Biochemist: The target is a peptidase C51 domain-containing protein from Sphingobacteriaceae.

Target sequence: MKRYASSGVRERIVYIAVHEIGVREATGHNDGKRVEEYLAYTGLGKGHAWCAAFASWCYGQAGLAAPRNAWSPALFPMARRYTAQQIRQGTVRQADLFAIYSSSLQRINHVGMVLKKEGNWIVTVEGNVDNRVLCKRRPLATIYAFSNWLD

Starting minibinder: QRTLYEIFDEIQRQFERKARRGERRIRIIVYSPFPRNKKSELKTLHEREADYELLLFRVEGDRVEVELLVR

Here is the predicted structure of the unmutated complex.
């Protein structure tokens, strides 16, 4: 009889991320004790956008070596992206990462974490939104990509 | 002055174009002022990239030079 180890890890990652809800910047300039801890985990000091650093830090707190990068596009290598068919089939799972694309920057510029899928919506936990860690709901249609670092 | 991420983004774009053309050992030079004391952070971003190995990282004034080996 086998147990799926990735489910337990996924629950641990989500638990860690949810317990960070309410962490916020000290001055609004990508700073503050906890924010700087997220960035430092990825080798950066304060003053940089930190959504990818937050996602990386949550994975690291759960004992995973990867992802570990403050550059948002780096959390979505092609080999780890869900295909459109996989997304339609509802295979995205809690702790998976999602990307928002910026047309003005012509790249992924935001990363968040999936808590659960609810029909055509996802419930998320995200860093660097309104200068803090928060939970929100996003339409599935607004998501550019999902990545899986656990399976 | 350009931000850390703006300089890194330019280097990533040049890497992607050259790798797509089939180049395997890719040298990129960018001339761009950016915040003082951010050179080691820029190096860290390159060191953590999964798509290449950082073979050379040299910053002299506004000149950033990298040499990248496609994985």
């Amino acid at each position: 009889m086998k147990r799926y180890a990735s489910s337990g890890v996924r629950e641990r990652i989500v638990y860690i991320a949810v317990h960070e809800i309410g962490v916020r910047e000290a001055t609004g300039h990508n700073d503050g004790k906890r924010v700087e801890e997220y960035l430092a985990y990825t080798g950066l000091g304060k003053g940089h956008a930190w959504c990818a650093a937050f996602a990386s830090w949550c994975y690291g707190q759960a004992g995973l070596a990867a992802p570990r990068n403050a550059w948002s596009p780096a959390l979505f290598p092609m080999a780890r992206r869900y295909t459109a068919q996989q997304i339609r089939q509802g295979t995205v799972r809690q702790a998976d990462l999602f990307a928002i694309y910026s047309s003005s920057l012509q790249r992924i510029n935001h990363v968040g974490m999936v808590l659960k899928k609810e029909g055509n919506w996802i419930v998320t936990v995200e860093g660097n939104v309104d200068n803090r860690v928060l939970c929100k709901r996003r339409p599935l249609a607004t998501i550019y990509a999902f990545s899986n670092w656990l399976d | 002055q350009r931000t850390l991420y703006e300089i890194f983004d330019e280097i990533q774009r040049q890497f992607e174009r050259k790798a797509r053309r089939g180049e395997r050992r890719i040298r990129i030079i960018v001339y761009s002022p950016f915040p003082r004391n951010k050179k080691s952070e820029l190096k860290t971003l390159h060191e953590r990239e999964a798509d290449y190995e950082l073979l050379l990282f040299r910053v002299e004034g506004d000149r950033v030079e990298v040499e990248l080996l496609v994985r």

Structural biologist: All structures here are computed, and each outcome reflects an assessment of the predicted interface, not a measurement.

Biochemist: What does Arg48→Asn do in the binder?

Structural biologist: Predicted binding is much weaker. From its loop, Arg48 hydrogen-bonds to the backbone of target Tyr41 and Thr42 and lies against Thr42 and Arg68, despite sharing the latter's positive charge. With asparagine, no reliable bound arrangement emerges. In this setting, the arginine's long reach may matter more than the repulsion.

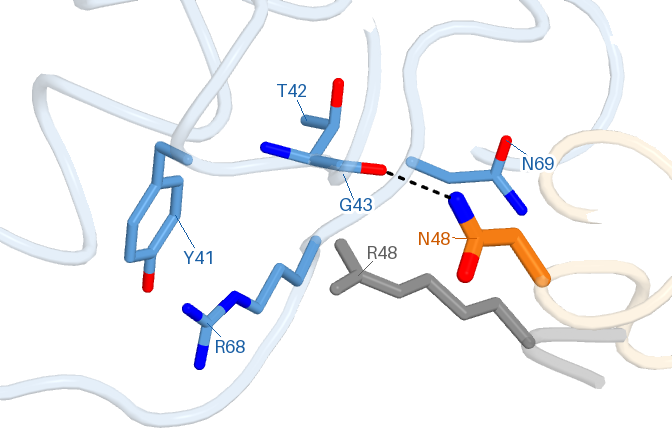
Arg48→Asn near target Tyr41, Thr42 and Arg68, with the old side chain gray, the new one orange and target residues blue. In every panel, a dashed line is a polar contact in that particular model; the discussion ignores those that don't recur across predictions.

Biochemist: And Ala50→Pro, in the same binder loop?

Structural biologist: It is predicted to be strongly deleterious. Ala50 has no consistent contact with the target, yet the proline variant cannot be placed with confidence. Contacts don't explain this, though proline restricts the backbone and could distort the loop.

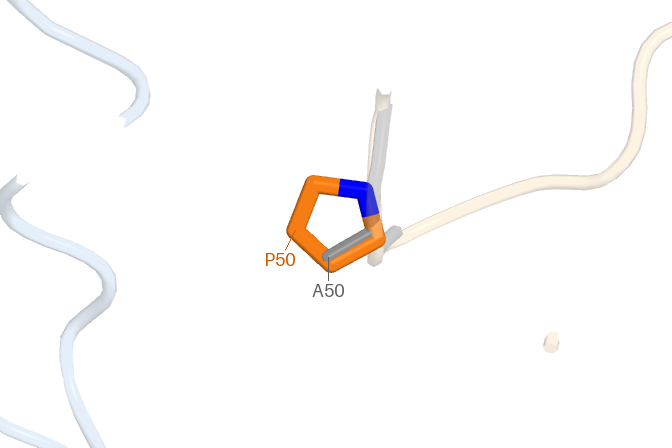
Ala50→Pro, with no target residue near enough to draw.

Biochemist: How does the binder fare with Glu49→Gln?

Structural biologist: Predicted affinity increases, and this becomes the working design. Both side chains only graze target Asn69, Trp71 and Ala74. The differences lie elsewhere: binder Gln12 now rests on Trp71, while binder Arg13 loses its hydrogen bond to the backbone of target Gln106. Removing the negative charge may let the binder settle differently, so the benefit looks indirect.

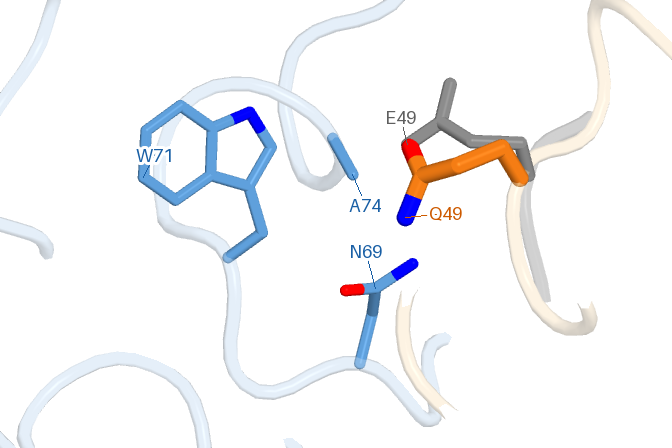
Glu49→Gln beside target Asn69, Trp71 and Ala74.

Biochemist: What about Ala50→Pro now that Gln49 is its neighbor?

Structural biologist: Again the modelled interaction gets much weaker. The alanine still has no steady partner on the target, and proline still leaves the docking uncertain. That fits a backbone requirement which the neighboring substitution does not relieve.

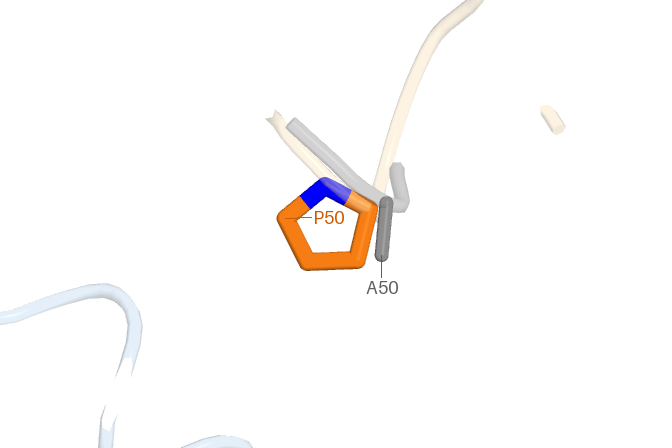
Ala50→Pro, with no target residue within drawing range.

Biochemist: What happens with Arg48→Ile in the binder?

Structural biologist: Predicted affinity decreases sharply. In the working design, Arg48 touches target Thr42 and Arg68 and hydrogen-bonds to their backbones. Isoleucine's branched hydrocarbon side chain cannot form such bonds, which may be why no dependable complex appears.

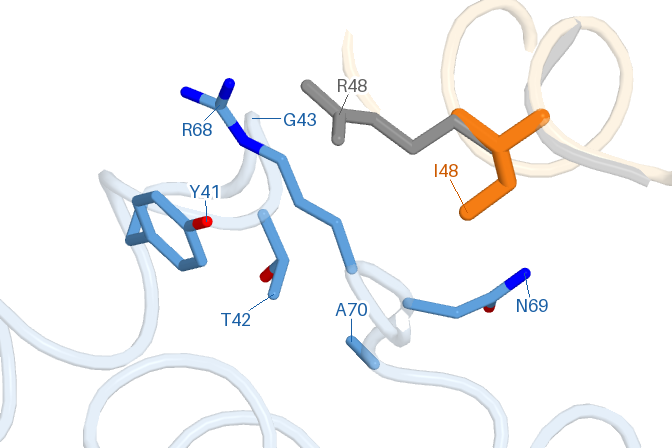
Arg48→Ile near target Thr42, Arg68 and Asn69.

Biochemist: In the binder's first helix, what does Tyr5→Asn do?

Structural biologist: Predicted binding is far weaker. Tyr5 nestles among target Leu44, His48, Ala49 and Trp71, and hydrogen-bonds to the backbone of Ala49 and Ala70. The asparagine variant has no well-defined position on the target. A short amide probably can neither fill the ring's space nor reach as far as its hydroxyl.

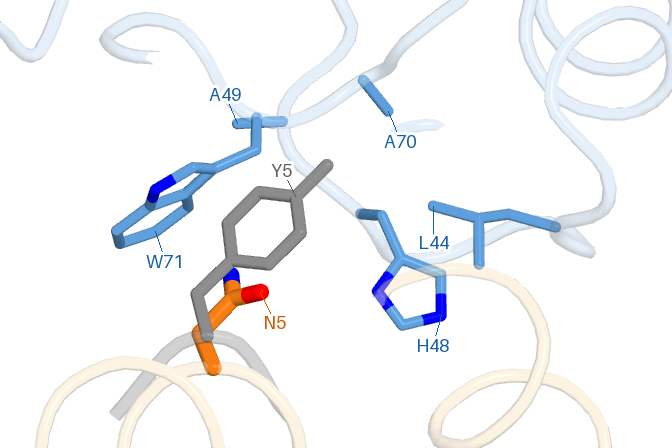
Tyr5→Asn among target Leu44, His48, Ala49, Ala70 and Trp71.

Biochemist: And Glu41→Asp, in the binder's second helix?

Structural biologist: That substitution is predicted to be highly deleterious. Aspartate keeps glutamate's contact with target Leu44 and its hydrogen bonds to His48 and the Gly45 backbone, and it also presses against His48. Elsewhere, binder Asp9 gains a hydrogen bond to target Trp71, and binder Thr44 meets target Leu44. However, binder Leu4 and Tyr5 lose their packing on Leu44, and Tyr5 also leaves Trp71. The shorter acid may keep its partners by pulling the binder out of its best fit.

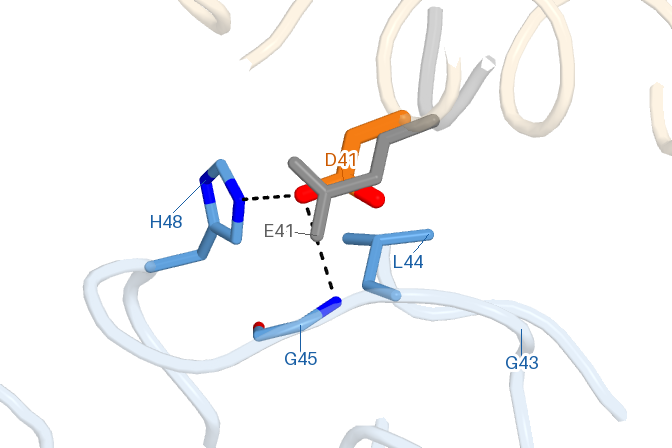
Glu41→Asp beside target Leu44, Gly45 and His48.

Biochemist: Back in the first helix, how does Phe8→Tyr turn out?

Structural biologist: The modelled interaction gets considerably weaker. Binder Phe8 sits against target Trp71, whereas tyrosine yields no convincing binding geometry. The only addition is a hydroxyl, so the site may lack room for it or a polar partner to satisfy it.

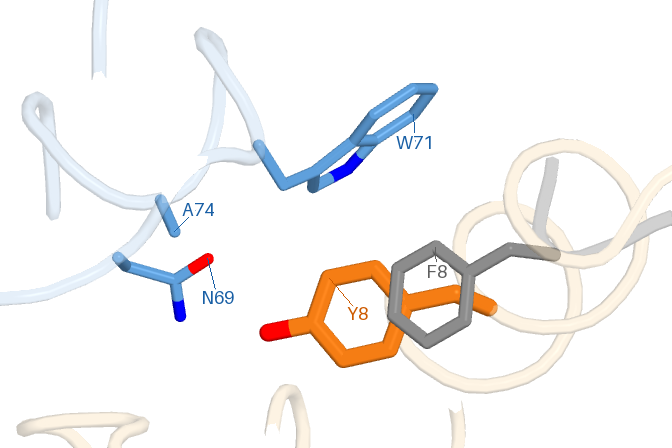
Phe8→Tyr near target Asn69, Trp71 and Ala74.

Biochemist: Further along that helix, what about Arg13→Leu?

Structural biologist: Predicted affinity falls steeply. Binder Arg13 hydrogen-bonds to the backbone of target Leu105, although it lies near the similarly charged Arg107. Leucine removes both the repulsion and the bond, and the complex becomes uncertain. The long polar side chain seems worth its electrostatic cost.

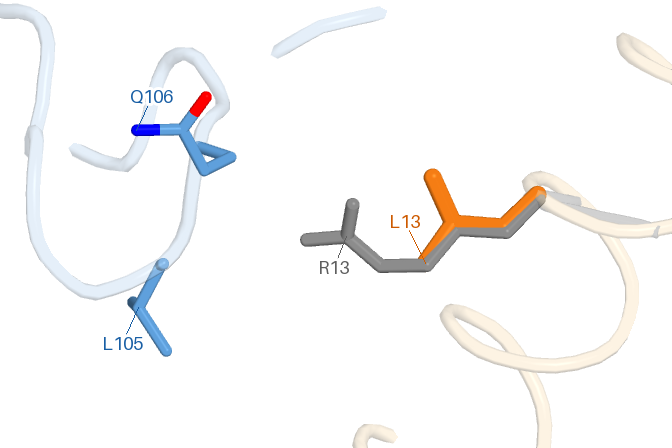
Arg13→Leu near target Leu105 and Gln106.

Biochemist: What is the effect of Asp9→Glu in the binder?

Structural biologist: Predicted binding is much weaker. Asp9, also in the first helix, contacts target Trp71 and Arg107 and forms a salt bridge with that arginine. Glutamate keeps the charge but gives no trustworthy placement, suggesting that an extra methylene puts the carboxylate out of position.

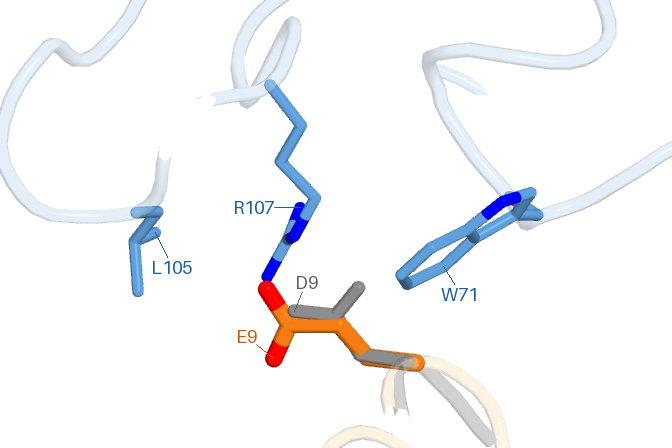
Asp9→Glu near target Trp71, Leu105 and Arg107.

Biochemist: And Asp9→Val?

Structural biologist: It is predicted to be strongly deleterious too. Valine is close to aspartate in size but cannot form the salt bridge with target Arg107, and the binder's position is again unresolved. Taken with glutamate, this suggests that both length and charge matter.

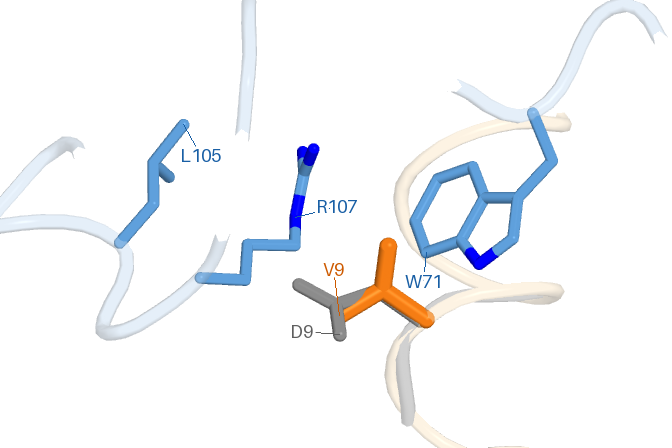
Asp9→Val near target Trp71, Leu105 and Arg107.

Biochemist: What does the step Arg48→Gln bring to the binder?

Structural biologist: Predicted affinity decreases greatly, with no clear bound arrangement. Glutamine can donate hydrogen bonds, but it is shorter than arginine and may not reproduce the bonds to the backbone of target Thr42 and Arg68. Polarity alone seems insufficient in this working design.

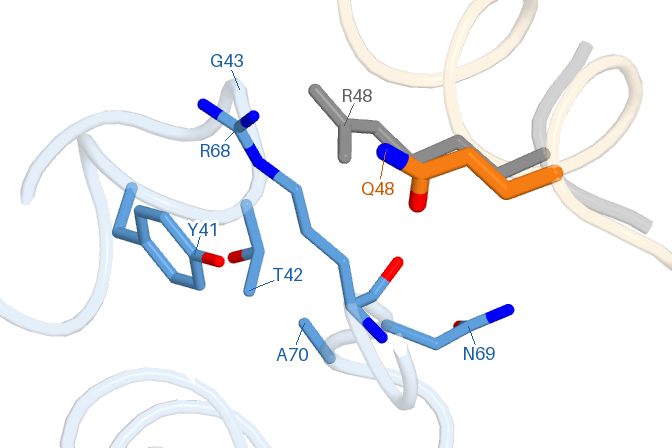
Arg48→Gln near target Thr42, Arg68 and Asn69.

Biochemist: How about Phe8→Met in the binder?

Structural biologist: The modelled interaction gets stronger, so Met8 joins Gln49 in the working design. Methionine lies on target Trp71 as phenylalanine does, but its surroundings shift. Binder Tyr5 adds packing on target Ala70, binder Asp9 trades packing on Trp71 for a hydrogen bond to it, and the backbone of binder Leu45 bonds to target Asn69. Meanwhile, binder Leu4 loses contact with target Leu44, and binder Lys38 loses a bond to the backbone of target Lys46. A slimmer, flexible nonpolar side chain may allow better seating, consistent with the bulkier tyrosine faring poorly.

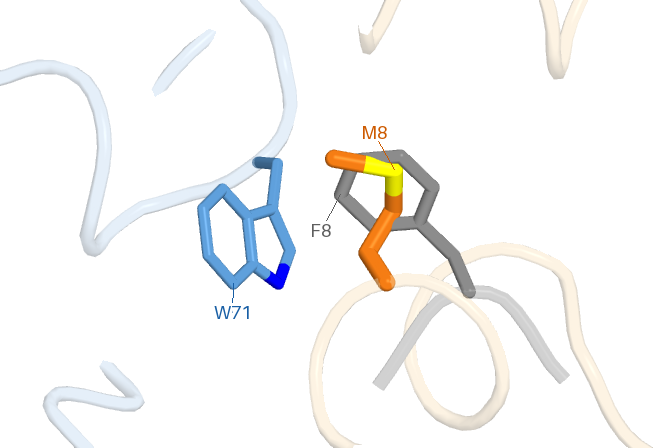
Phe8→Met beside target Trp71.

Biochemist: What does Arg48→Asn do in this working design?

Structural biologist: This time it is predicted to be beneficial, and it is carried forward. With Gln49 and Met8 in place, binder Arg48 no longer bonds to target Thr42, but still lies against the positively charged Arg68. Asparagine removes that repulsion, hydrogen-bonds to the Arg68 backbone and contacts target Asn69, while the binder's backbone bond to Asn69 persists. Arginine has apparently become dispensable in the reseated interface, which would explain why the same substitution can go either way.

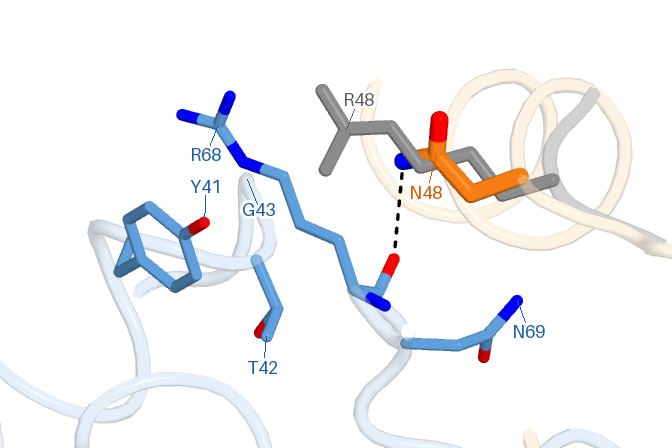
Arg48→Asn near target Thr42, Arg68 and Asn69.

Biochemist: And Asp9→Tyr in the binder?

Structural biologist: Predicted binding is far weaker. Asp9 now hydrogen-bonds to target Trp71 while touching Arg107 and forming the salt bridge with it. With tyrosine, no credible complex emerges. A large neutral ring presumably suits this spot poorly, in line with a need for a short acid.

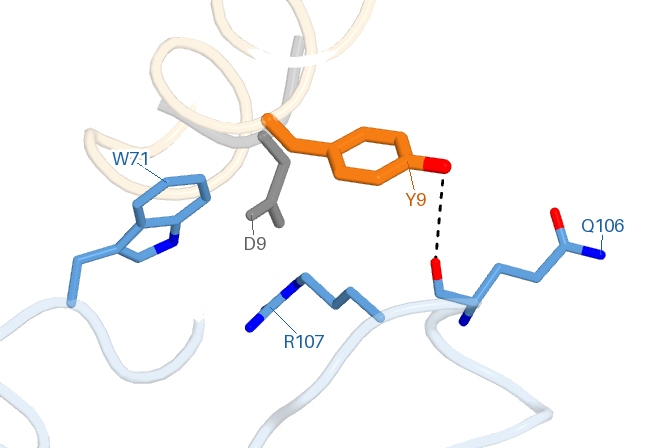
Asp9→Tyr near target Trp71, Gln106 and Arg107.

Biochemist: In the binder's second helix, what comes of Thr44→Ala?

Structural biologist: Predicted affinity increases, and Ala44 enters the working design. Threonine only brushes target Thr42 and Gly43, whereas alanine fits against Gly43. Binder Glu41 gains packing on target His48, and the backbone of binder Glu47 bonds to target Asn69. Binder Asn48 gives up its Asn69 contacts and leans on target Arg68, while binder Gln49 loses contact with Trp71. A small, helix-favoring residue plausibly lets this helix approach the target's loop more closely.

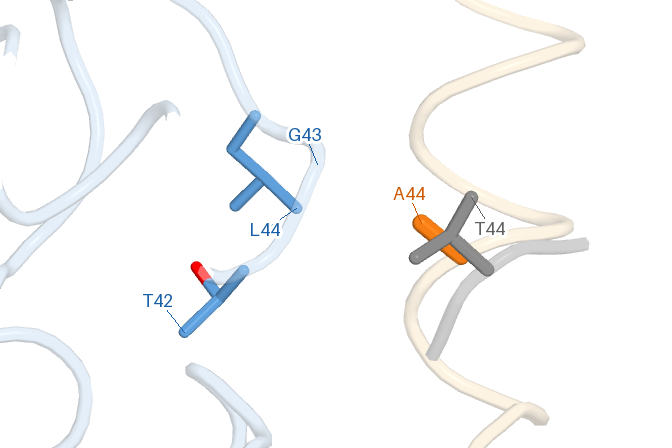
Thr44→Ala beside target Thr42, Gly43 and Leu44.

Biochemist: What about Glu41→Arg, in the same helix?

Structural biologist: The modelled interaction gets much weaker. Arginine still touches target Leu44 and hydrogen-bonds to His48, but it loses the packing on His48 and merely rests on Gly45 instead of bonding to its backbone. Glutamate can accept a hydrogen bond from a backbone amide, which arginine's side chain cannot. Together with the aspartate result, this points to a need for an acid of the right length.

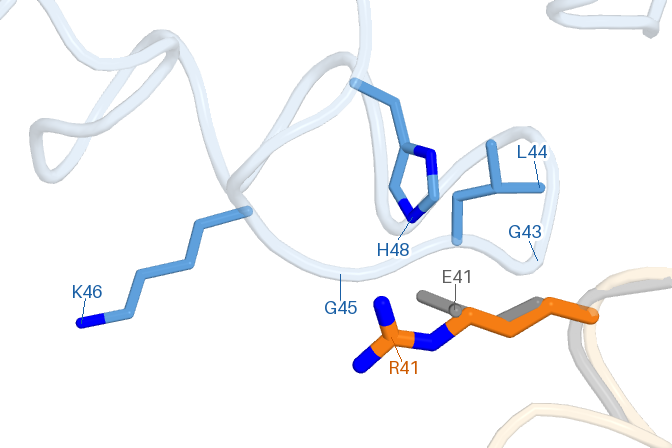
Glu41→Arg beside target Leu44, Gly45 and His48.

Biochemist: How does Asp51→Glu, in the binder's loop, compare?

Structural biologist: It is predicted to be neutral, so Asp51 stays. Aspartate hardly reaches target Pro77, while the longer glutamate lies against it. That added contact seems too peripheral to matter.

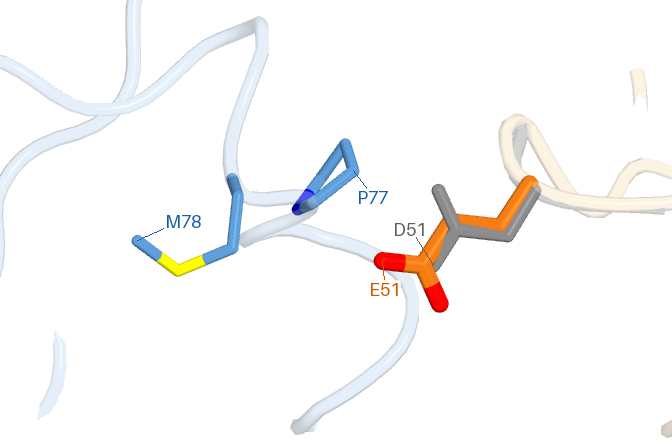
Asp51→Glu near target Pro77 and Met78.

Biochemist: And Glu47→Arg, in that loop?

Structural biologist: Predicted affinity is essentially unchanged, and Glu47 is retained. Either residue hydrogen-bonds to target Asn69 through the binder's backbone, which probably explains why reversing the side chain's charge makes so little difference.

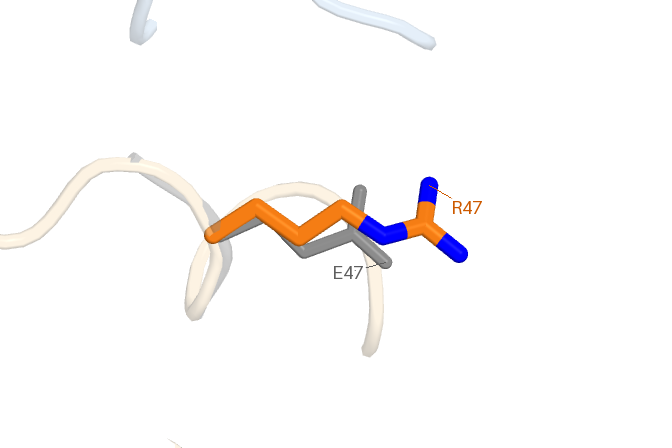
Glu47→Arg, with no target residue close enough to show.

Biochemist: Which design comes out best overall?

Structural biologist: The one combining Glu49→Gln, Phe8→Met, Arg48→Asn and Thr44→Ala. Its predicted binding is far stronger than that of the starting design, and its interface is modelled with confidence.

Final sequence: QRTLYEIMDEIQRQFERKARRGERRIRIIVYSPFPRNKKSELKALHENQADYELLLFRVEGDRVEVELLVR

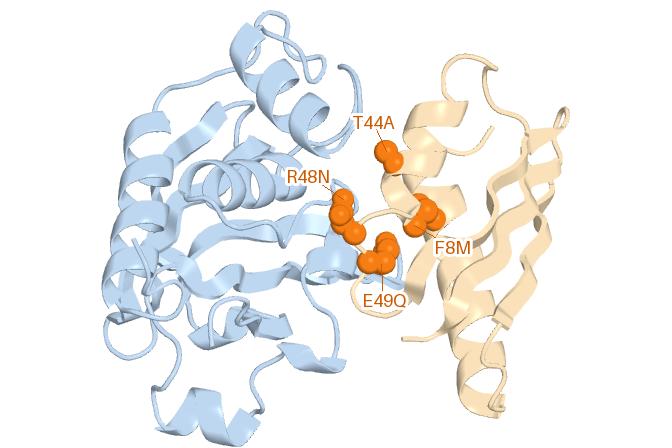
The whole final complex, with the target pale blue, the binder pale orange and the side chains that differ from the start as orange spheres.

Biochemist: So what does this target want from a binder?

Structural biologist: In the first helix, the predictions favor Tyr5, whose ring fits among target Leu44, His48 and Trp71 and whose hydroxyl can reach the backbone of Ala49 and Ala70. They favor flexible, nonpolar methionine at binder position 8 against Trp71, and a short acid, Asp9, linking Trp71 and Arg107. Binder Leu4 and Gln12 add packing, and Arg13 is preferred to leucine.

In the second helix, they favor Glu41 for hydrogen bonds to target Gly45 and His48, and a small Ala44 against target Gly43, with binder Leu45 resting on target Leu44 and Ala70. In the following loop, neutral amides are favored at binder positions 48 and 49, though Asn48 helps only in the design already carrying Gln49 and Met8. Positions 47 and 51 tolerate the substitutions tried.

The predictions argue against shrinking Tyr5, adding a hydroxyl to the ring at position 8, changing the length or charge of Asp9 or Glu41, putting proline at position 50, or removing Arg48 while it still bonds to the target's backbone.